The target is a MurR/RpiR family transcriptional regulator from Mesorhizobium.

Target sequence: MKSLGLKDKPKSLHEIKTAIAKREVRLSPALEKVARQALERPEIVAFESAAEIANRCSVSTTALTRLARCFGFSTFREMKKVFQDNLRSGSARFATQAPKIVRSVQPG

Starting nanobody, numbered sequentially along the chain: EVQLVESGGGVVQPGGSLRLSCVASRIISDKSLMAWYRQTPGNQRDWLATIISPTEIFYADSVKGRFTVSRDNAKNTVYLQMNSLRPEDTALYYCRDVDLGYWGQGTLVTVSS

This is the structural model for those sequences.
Amino acid sequence: MKSLGLKDKPKSLHEIKTAIAKREVRLSPALEKVARQALERPEIVAFESAAEIANRCSVSTTALTRLARCFGFSTFREMKKVFQDNLRSGSARFATQAPKIVRSVQPG
Amino acid sequence: EVQLVESGGGVVQPGGSLRLSCVASRIISDKSLMAWYRQTPGNQRDWLATIISPTEIFYADSVKGRFTVSRDNAKNTVYLQMNSLRPEDTALYYCRDVDLGYWGQGTLVTVSS
């Protein structure tokens, strides 16, 4: 399995973002669209269903599983947990608009 | 095992308001991700809002500005204040402990004339 330059799958959104930036993960255009949405609005990945996320990004739910596996997760559920944990520890750390995030608003 | 009990649902006219409550059977962590979802027949549950702390709350686009979540840790209770209700808000409303994956049994909200 192609690693992220690390021994383990990513444990944070920072590690996911870094892997994409350093091209340690190759994403199809469809998967890149999902990854961009995920980094801009992590609450969507954290809390919406796989079906809703797939619909929002115009991909299949199978594509979400493929995205997770590109990063070394076994399931999309595992990836969702990383997003949930990141939001618990502080959204400003990885938000592109941390100072401008209308708190709790992007919905949420 | 944690049980979550929602209450406060009922019948309300369009434009009206309701406040839902979710009481946990035991102390939930201050860092627990508590969320509200709703479900209409034949559809999956839709995420509405998640509260992490008094200042870190996330809302779905469909309810932003109309719904407000709050939490009273002393009572192990999460609230959903719903204002400016519309017929499309008619659904079974669920509370969820996101970290542990527990769901309540739901409380029905019906918005009609």

All structures and binding effects here were computed, and none were measured.

## Mutant 1: position 99

Changing D to Y at position 99 made the predicted hold on the target far looser than that of the baseline, the starting nanobody. In CDR3, D99 had formed a salt bridge with target R88. Neutral tyrosine cannot replace that, which may explain why no reliable pose emerged.

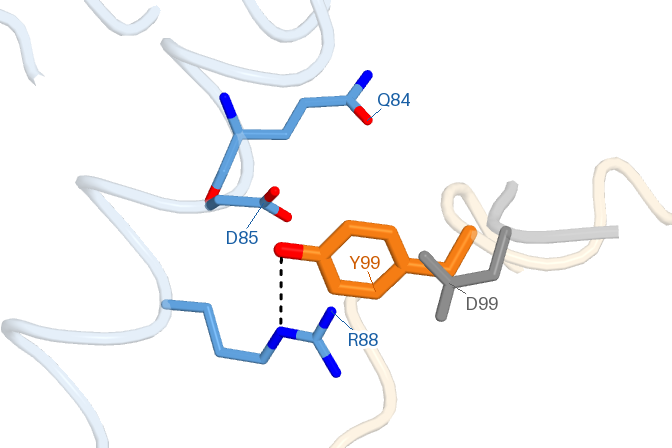
D to Y at position 99, with the old side chain gray, the new one orange, and target Q84, D85 and R88 blue. Here and below, any dashes link polar atoms that lie close in one sampled model; the text follows the consensus of the predictions, so the two can differ.

## Mutant 2: positions 50, 58 and 98

With T to K at position 50, F to R at 58 and V to T at 98, the modelled interaction was disfavoured. The binder sat differently, with K50 and T98 against target F47. Its F58 had packed against target E43 and L87, whereas R58 only grazed E43 and F94.

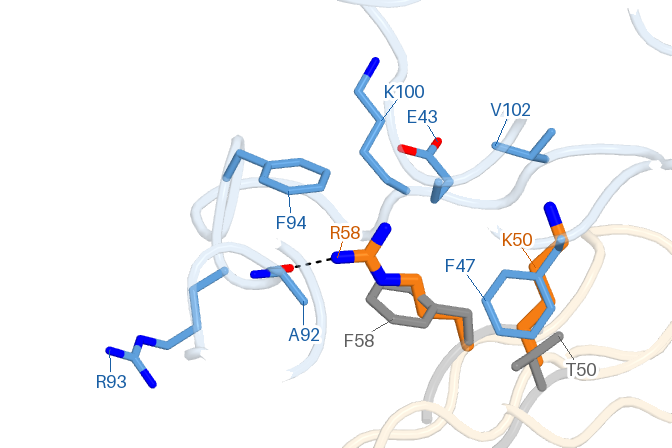
F to R at 58 and T to K at 50 near target E43, F47 and F94, with the old binder laid onto the new pose.

## Mutant 3: position 58

F to S at position 58 was very unfavourable for predicted binding. The binder could no longer be placed with confidence. Serine is small and polar, so it probably could not cover target E43 and L87 as this CDR2 ring had.

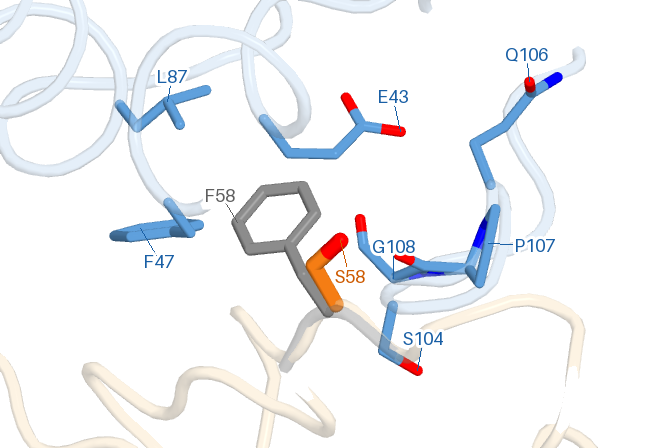
F to S at 58, overlaid on the baseline pose near target E43, F47 and L87.

## Mutant 4: positions 52, 58 and 99

After I to H at position 52, F to W at 58 and D to K at 99, expected affinity fell sharply, leaving no dependable pose. Binder I52 had packed against target L87 and R88. Lysine could repel that arginine, although the two CDR2 mutations may also have hurt.

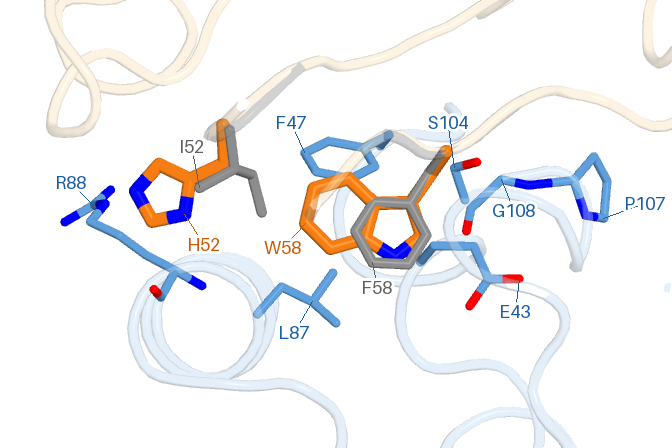
F to W at 58 and I to H at 52, overlaid on the baseline pose near target E43, L87 and R88.

## Mutant 5: position 50

T to L at position 50 gave a much looser computed hold than the baseline. In CDR2, T50 had rested against target F47. Leucine normally suits an aromatic neighbour, so the extra bulk may have been the problem, but the pose was too uncertain to tell.

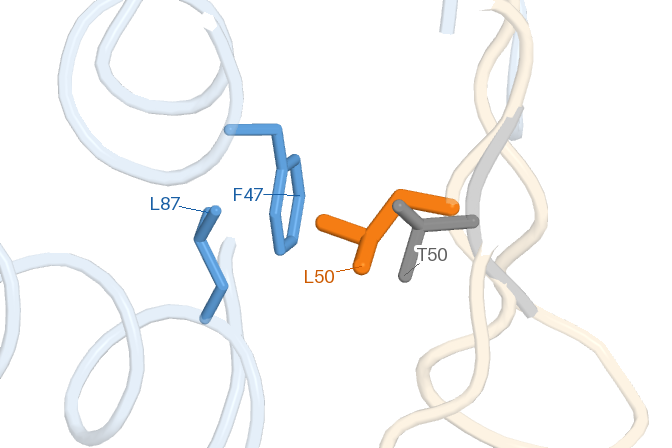
T to L at 50, overlaid on the baseline pose near target F47 and L87.

## Mutant 6: positions 31, 50 and 59

Combining K to Y at position 31, T to H at 50 and Y to N at 59 was predicted to disfavour the interaction. No clear pose emerged. Binder K31 had hydrogen-bonded to target R88 through backbone, and binder Y59 had lacked a steady partner. Crowding of target F47 by histidine is one possible cause.

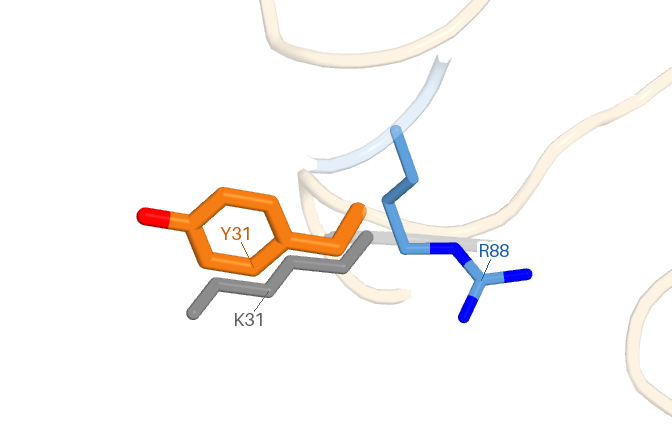
K to Y at 31, overlaid on the baseline pose near target R88.

## Mutant 7: position 99

D to E at position 99 was unfavourable for modelled binding. The salt bridge to target R88 survived, but the binder moved: its E56 met target S91, and its Q44 lost a hydrogen bond to target S49. Side-chain length apparently mattered as well as charge.

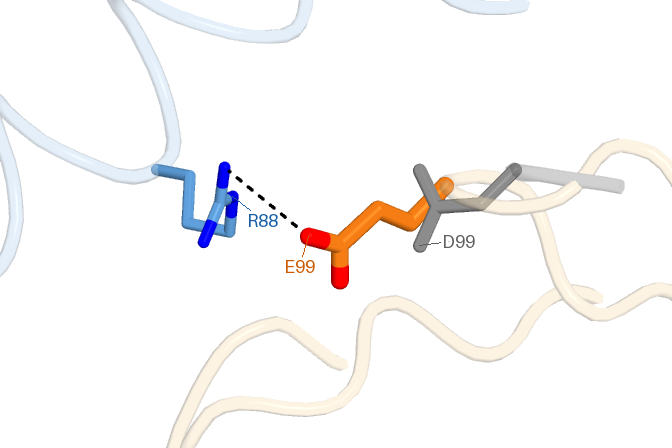
D to E at 99 beside target R88.

## Mutant 8: position 33

With L to D at position 33, predicted affinity dropped steeply. This CDR1 leucine had nestled against target F47, Q84 and R88, and the mutant found no convincing pose. Burying a charge beside the phenyl ring probably cost more than the nearby arginine could repay.

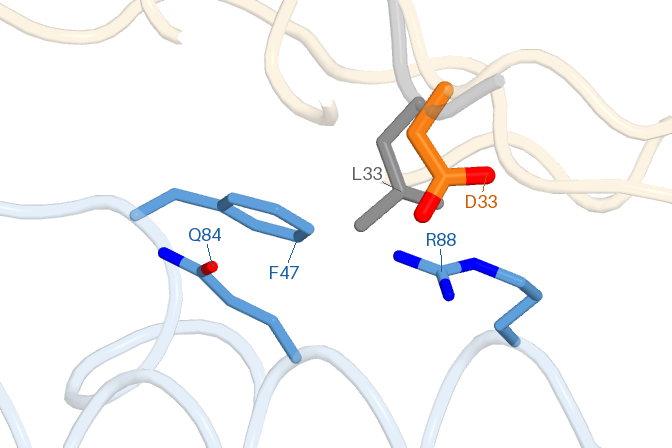
L to D at 33, overlaid on the baseline pose near target F47, Q84 and R88.

## Mutant 9: positions 33, 52 and 56

L to G at position 33, I to V at 52 and E to D at 56 left the expected hold far looser than the baseline's, and the placement uncertain. Binder E56 had made no steady contact, so the likelier cause was trimming the two side chains that covered target F47, Q84, L87 and R88.

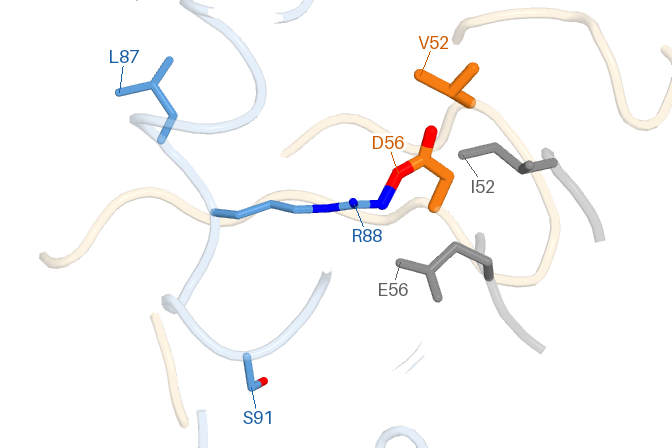
E to D at 56 and I to V at 52 near target L87, R88 and S91.

## Mutant 10: position 57

With I to V at position 57, the computed interaction was favoured, and this became the baseline. In CDR2, I57 had touched target S104, while the smaller valine had no consistent partner in the shifted pose. The contacts do not explain the gain.

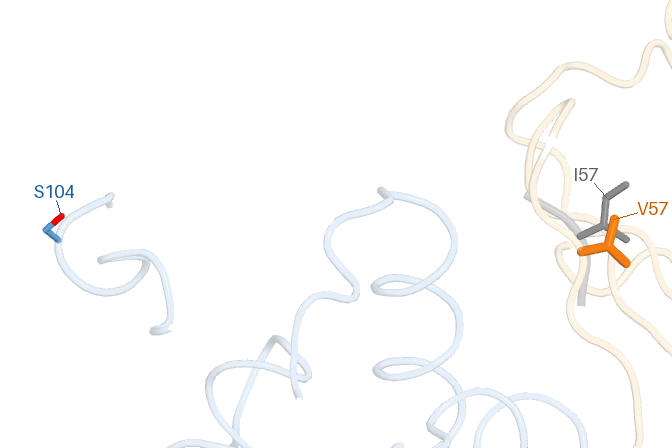
I to V at 57 near target S104.

## Mutant 11: positions 58 and 98

F to K at position 58 with V to T at 98 was unfavourable for predicted binding. Lysine traded packing against target E43 and L87 for a salt bridge to E43, while threonine kept target F47 and added Q84. As the binder shifted, its L33 and A35 gained contact with F47, but its W47 lost that contact and its Y37 lost a hydrogen bond to the F47 backbone. The new charge pair apparently could not compensate.

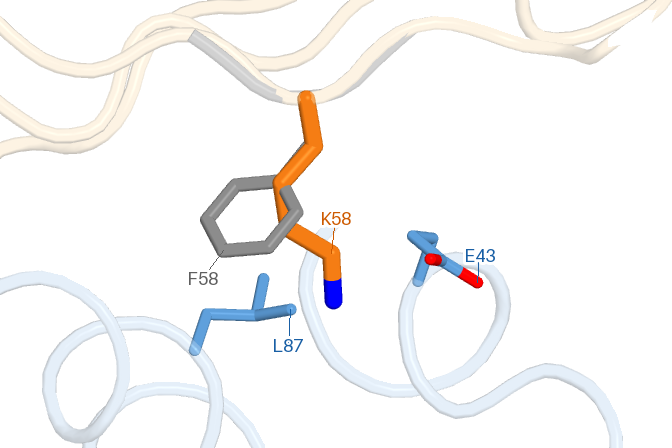
F to K at 58 near target E43 and L87, with the old binder laid onto the new pose.

## Mutant 12: positions 33, 58 and 98

After L to I at position 33, F to Y at 58 and V to T at 98, modelled affinity decreased greatly, with no trustworthy pose. The old side chains had lain against target E43, F47, Q84, L87 and R88. Altered branching or the added hydroxyls may have spoiled that fit.

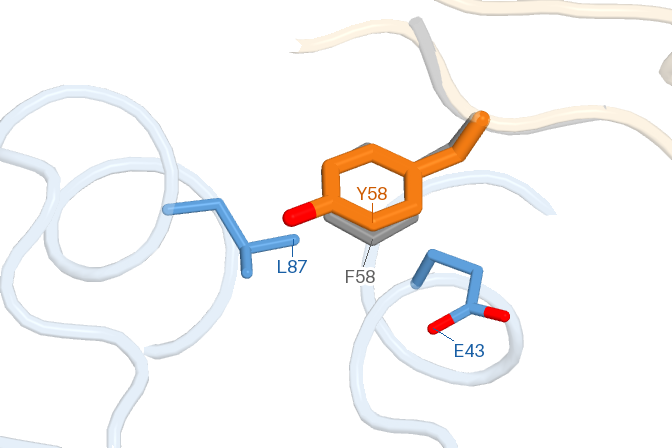
F to Y at 58, overlaid on the baseline pose near target E43 and L87.

## Mutant 13: positions 59 and 98

Y to K at position 59 and V to I at 98 loosened the predicted hold relative to the baseline. Lysine gave up a faint contact with target R41, and the larger isoleucine reached target Q84 as well as F47. The pose moved and binder W47 lost its backbone hydrogen bond to target E52, perhaps outweighing the added packing.

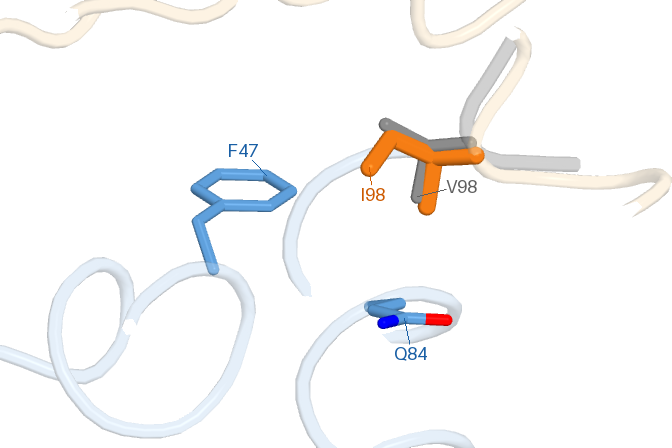
V to I at 98 near target F47 and Q84.

## Mutant 14: positions 33 and 59

L to M at position 33 with Y to K at 59 was predicted to favour the interaction, and both joined the baseline. In the previous baseline, L33 had packed against only target Q84 and R88, whereas flexible methionine also reached F47. Binder F58 gained contact with that ring as binder V98 lost it. Lysine had no steady partner, making methionine the likelier contributor, though neither was tested alone.

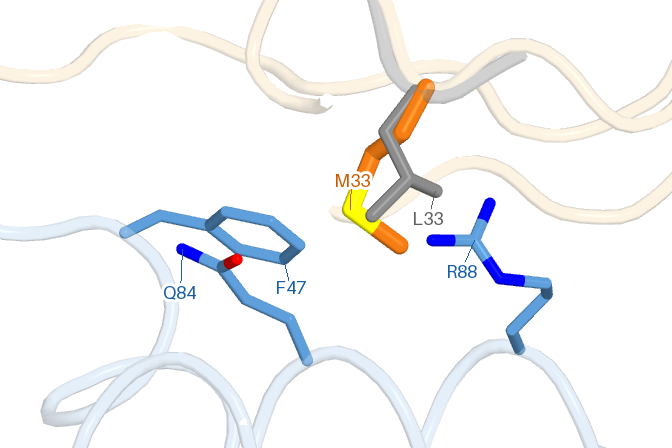
L to M at 33 near target F47, Q84 and R88, with the old binder laid onto the new pose.

## Mutant 15: positions 33 and 58

M to Q at position 33 with F to W at 58 was strongly unfavourable for computed binding, and the pose was unresolved. Both old side chains had pressed against target F47. A polar amide, a bulkier ring or both may have suited that hydrophobic patch poorly.

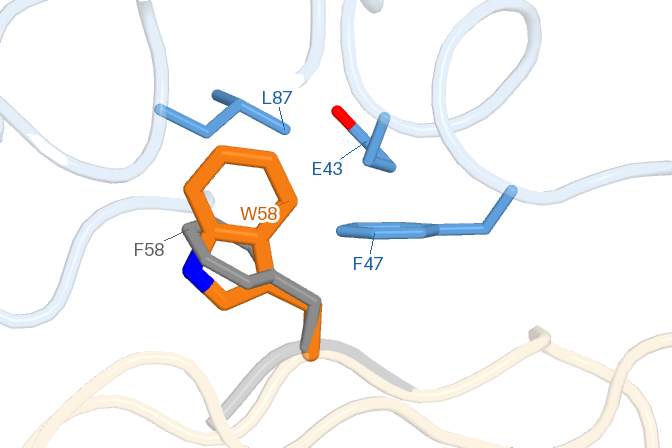
F to W at 58, overlaid on the baseline pose near target E43, F47 and L87.

## Mutant 16: positions 56, 59 and 98

With E to N at position 56, K to Y at 59 and V to I at 98, expected affinity increased, and all three were kept. Binder E56 had only brushed target L87 and G90, but asparagine, whose amide can donate a hydrogen bond, bonded to the L87 backbone. The restored tyrosine packed against target Q106. In the shifted pose, position 98 went from packing against target Q84 to skimming it and F47, and binder Q44 left target A51. No single mutation can take the credit.

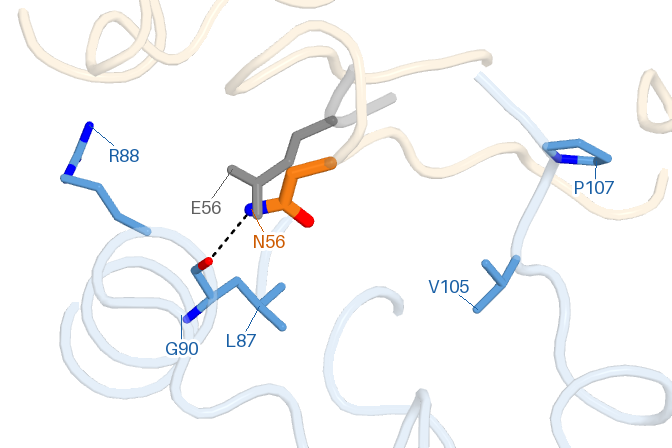
E to N at 56 near target L87, R88 and G90.

## What the predictions favour

Mutant 16 was the best design, with far better predicted binding than the start. It carried L to M at position 33, E to N at 56, I to V at 57 and V to I at 98.

Final sequence: EVQLVESGGGVVQPGGSLRLSCVASRIISDKSMMAWYRQTPGNQRDWLATIISPTNVFYADSVKGRFTVSRDNAKNTVYLQMNSLRPEDTALYYCRDIDLGYWGQGTLVTVSS

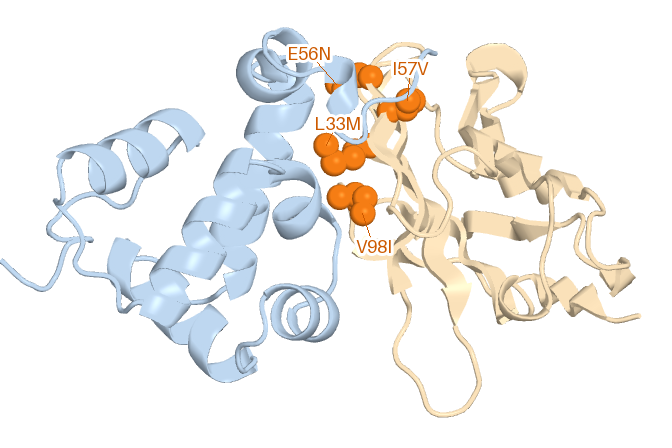
The whole final complex, with the target pale blue, the binder pale orange and side chains that differ from the start as orange spheres.

The predictions favour closely fitted, uncharged side chains around target F47 and L87: methionine or leucine at binder position 33, compact threonine at 50, isoleucine at 52 and phenylalanine at 58. They also favour a short acid, aspartate, at 99 opposite target R88, and valine at 57 for unclear reasons.

Around that core, the best design had hydrogen bonds from K31, Y37, Q44, W47 and N56, packing from Y59, and salt bridges from D61 to target R41 and R56. The framework contacts were never tested by mutation.

Avoid aspartate at binder position 33, leucine at 50, serine at 58 and replacing D99, since each alone weakened predicted binding. Every mutant that replaced binder T50 or F58 fared worse, even with another aromatic at 58, although most carried other mutations too.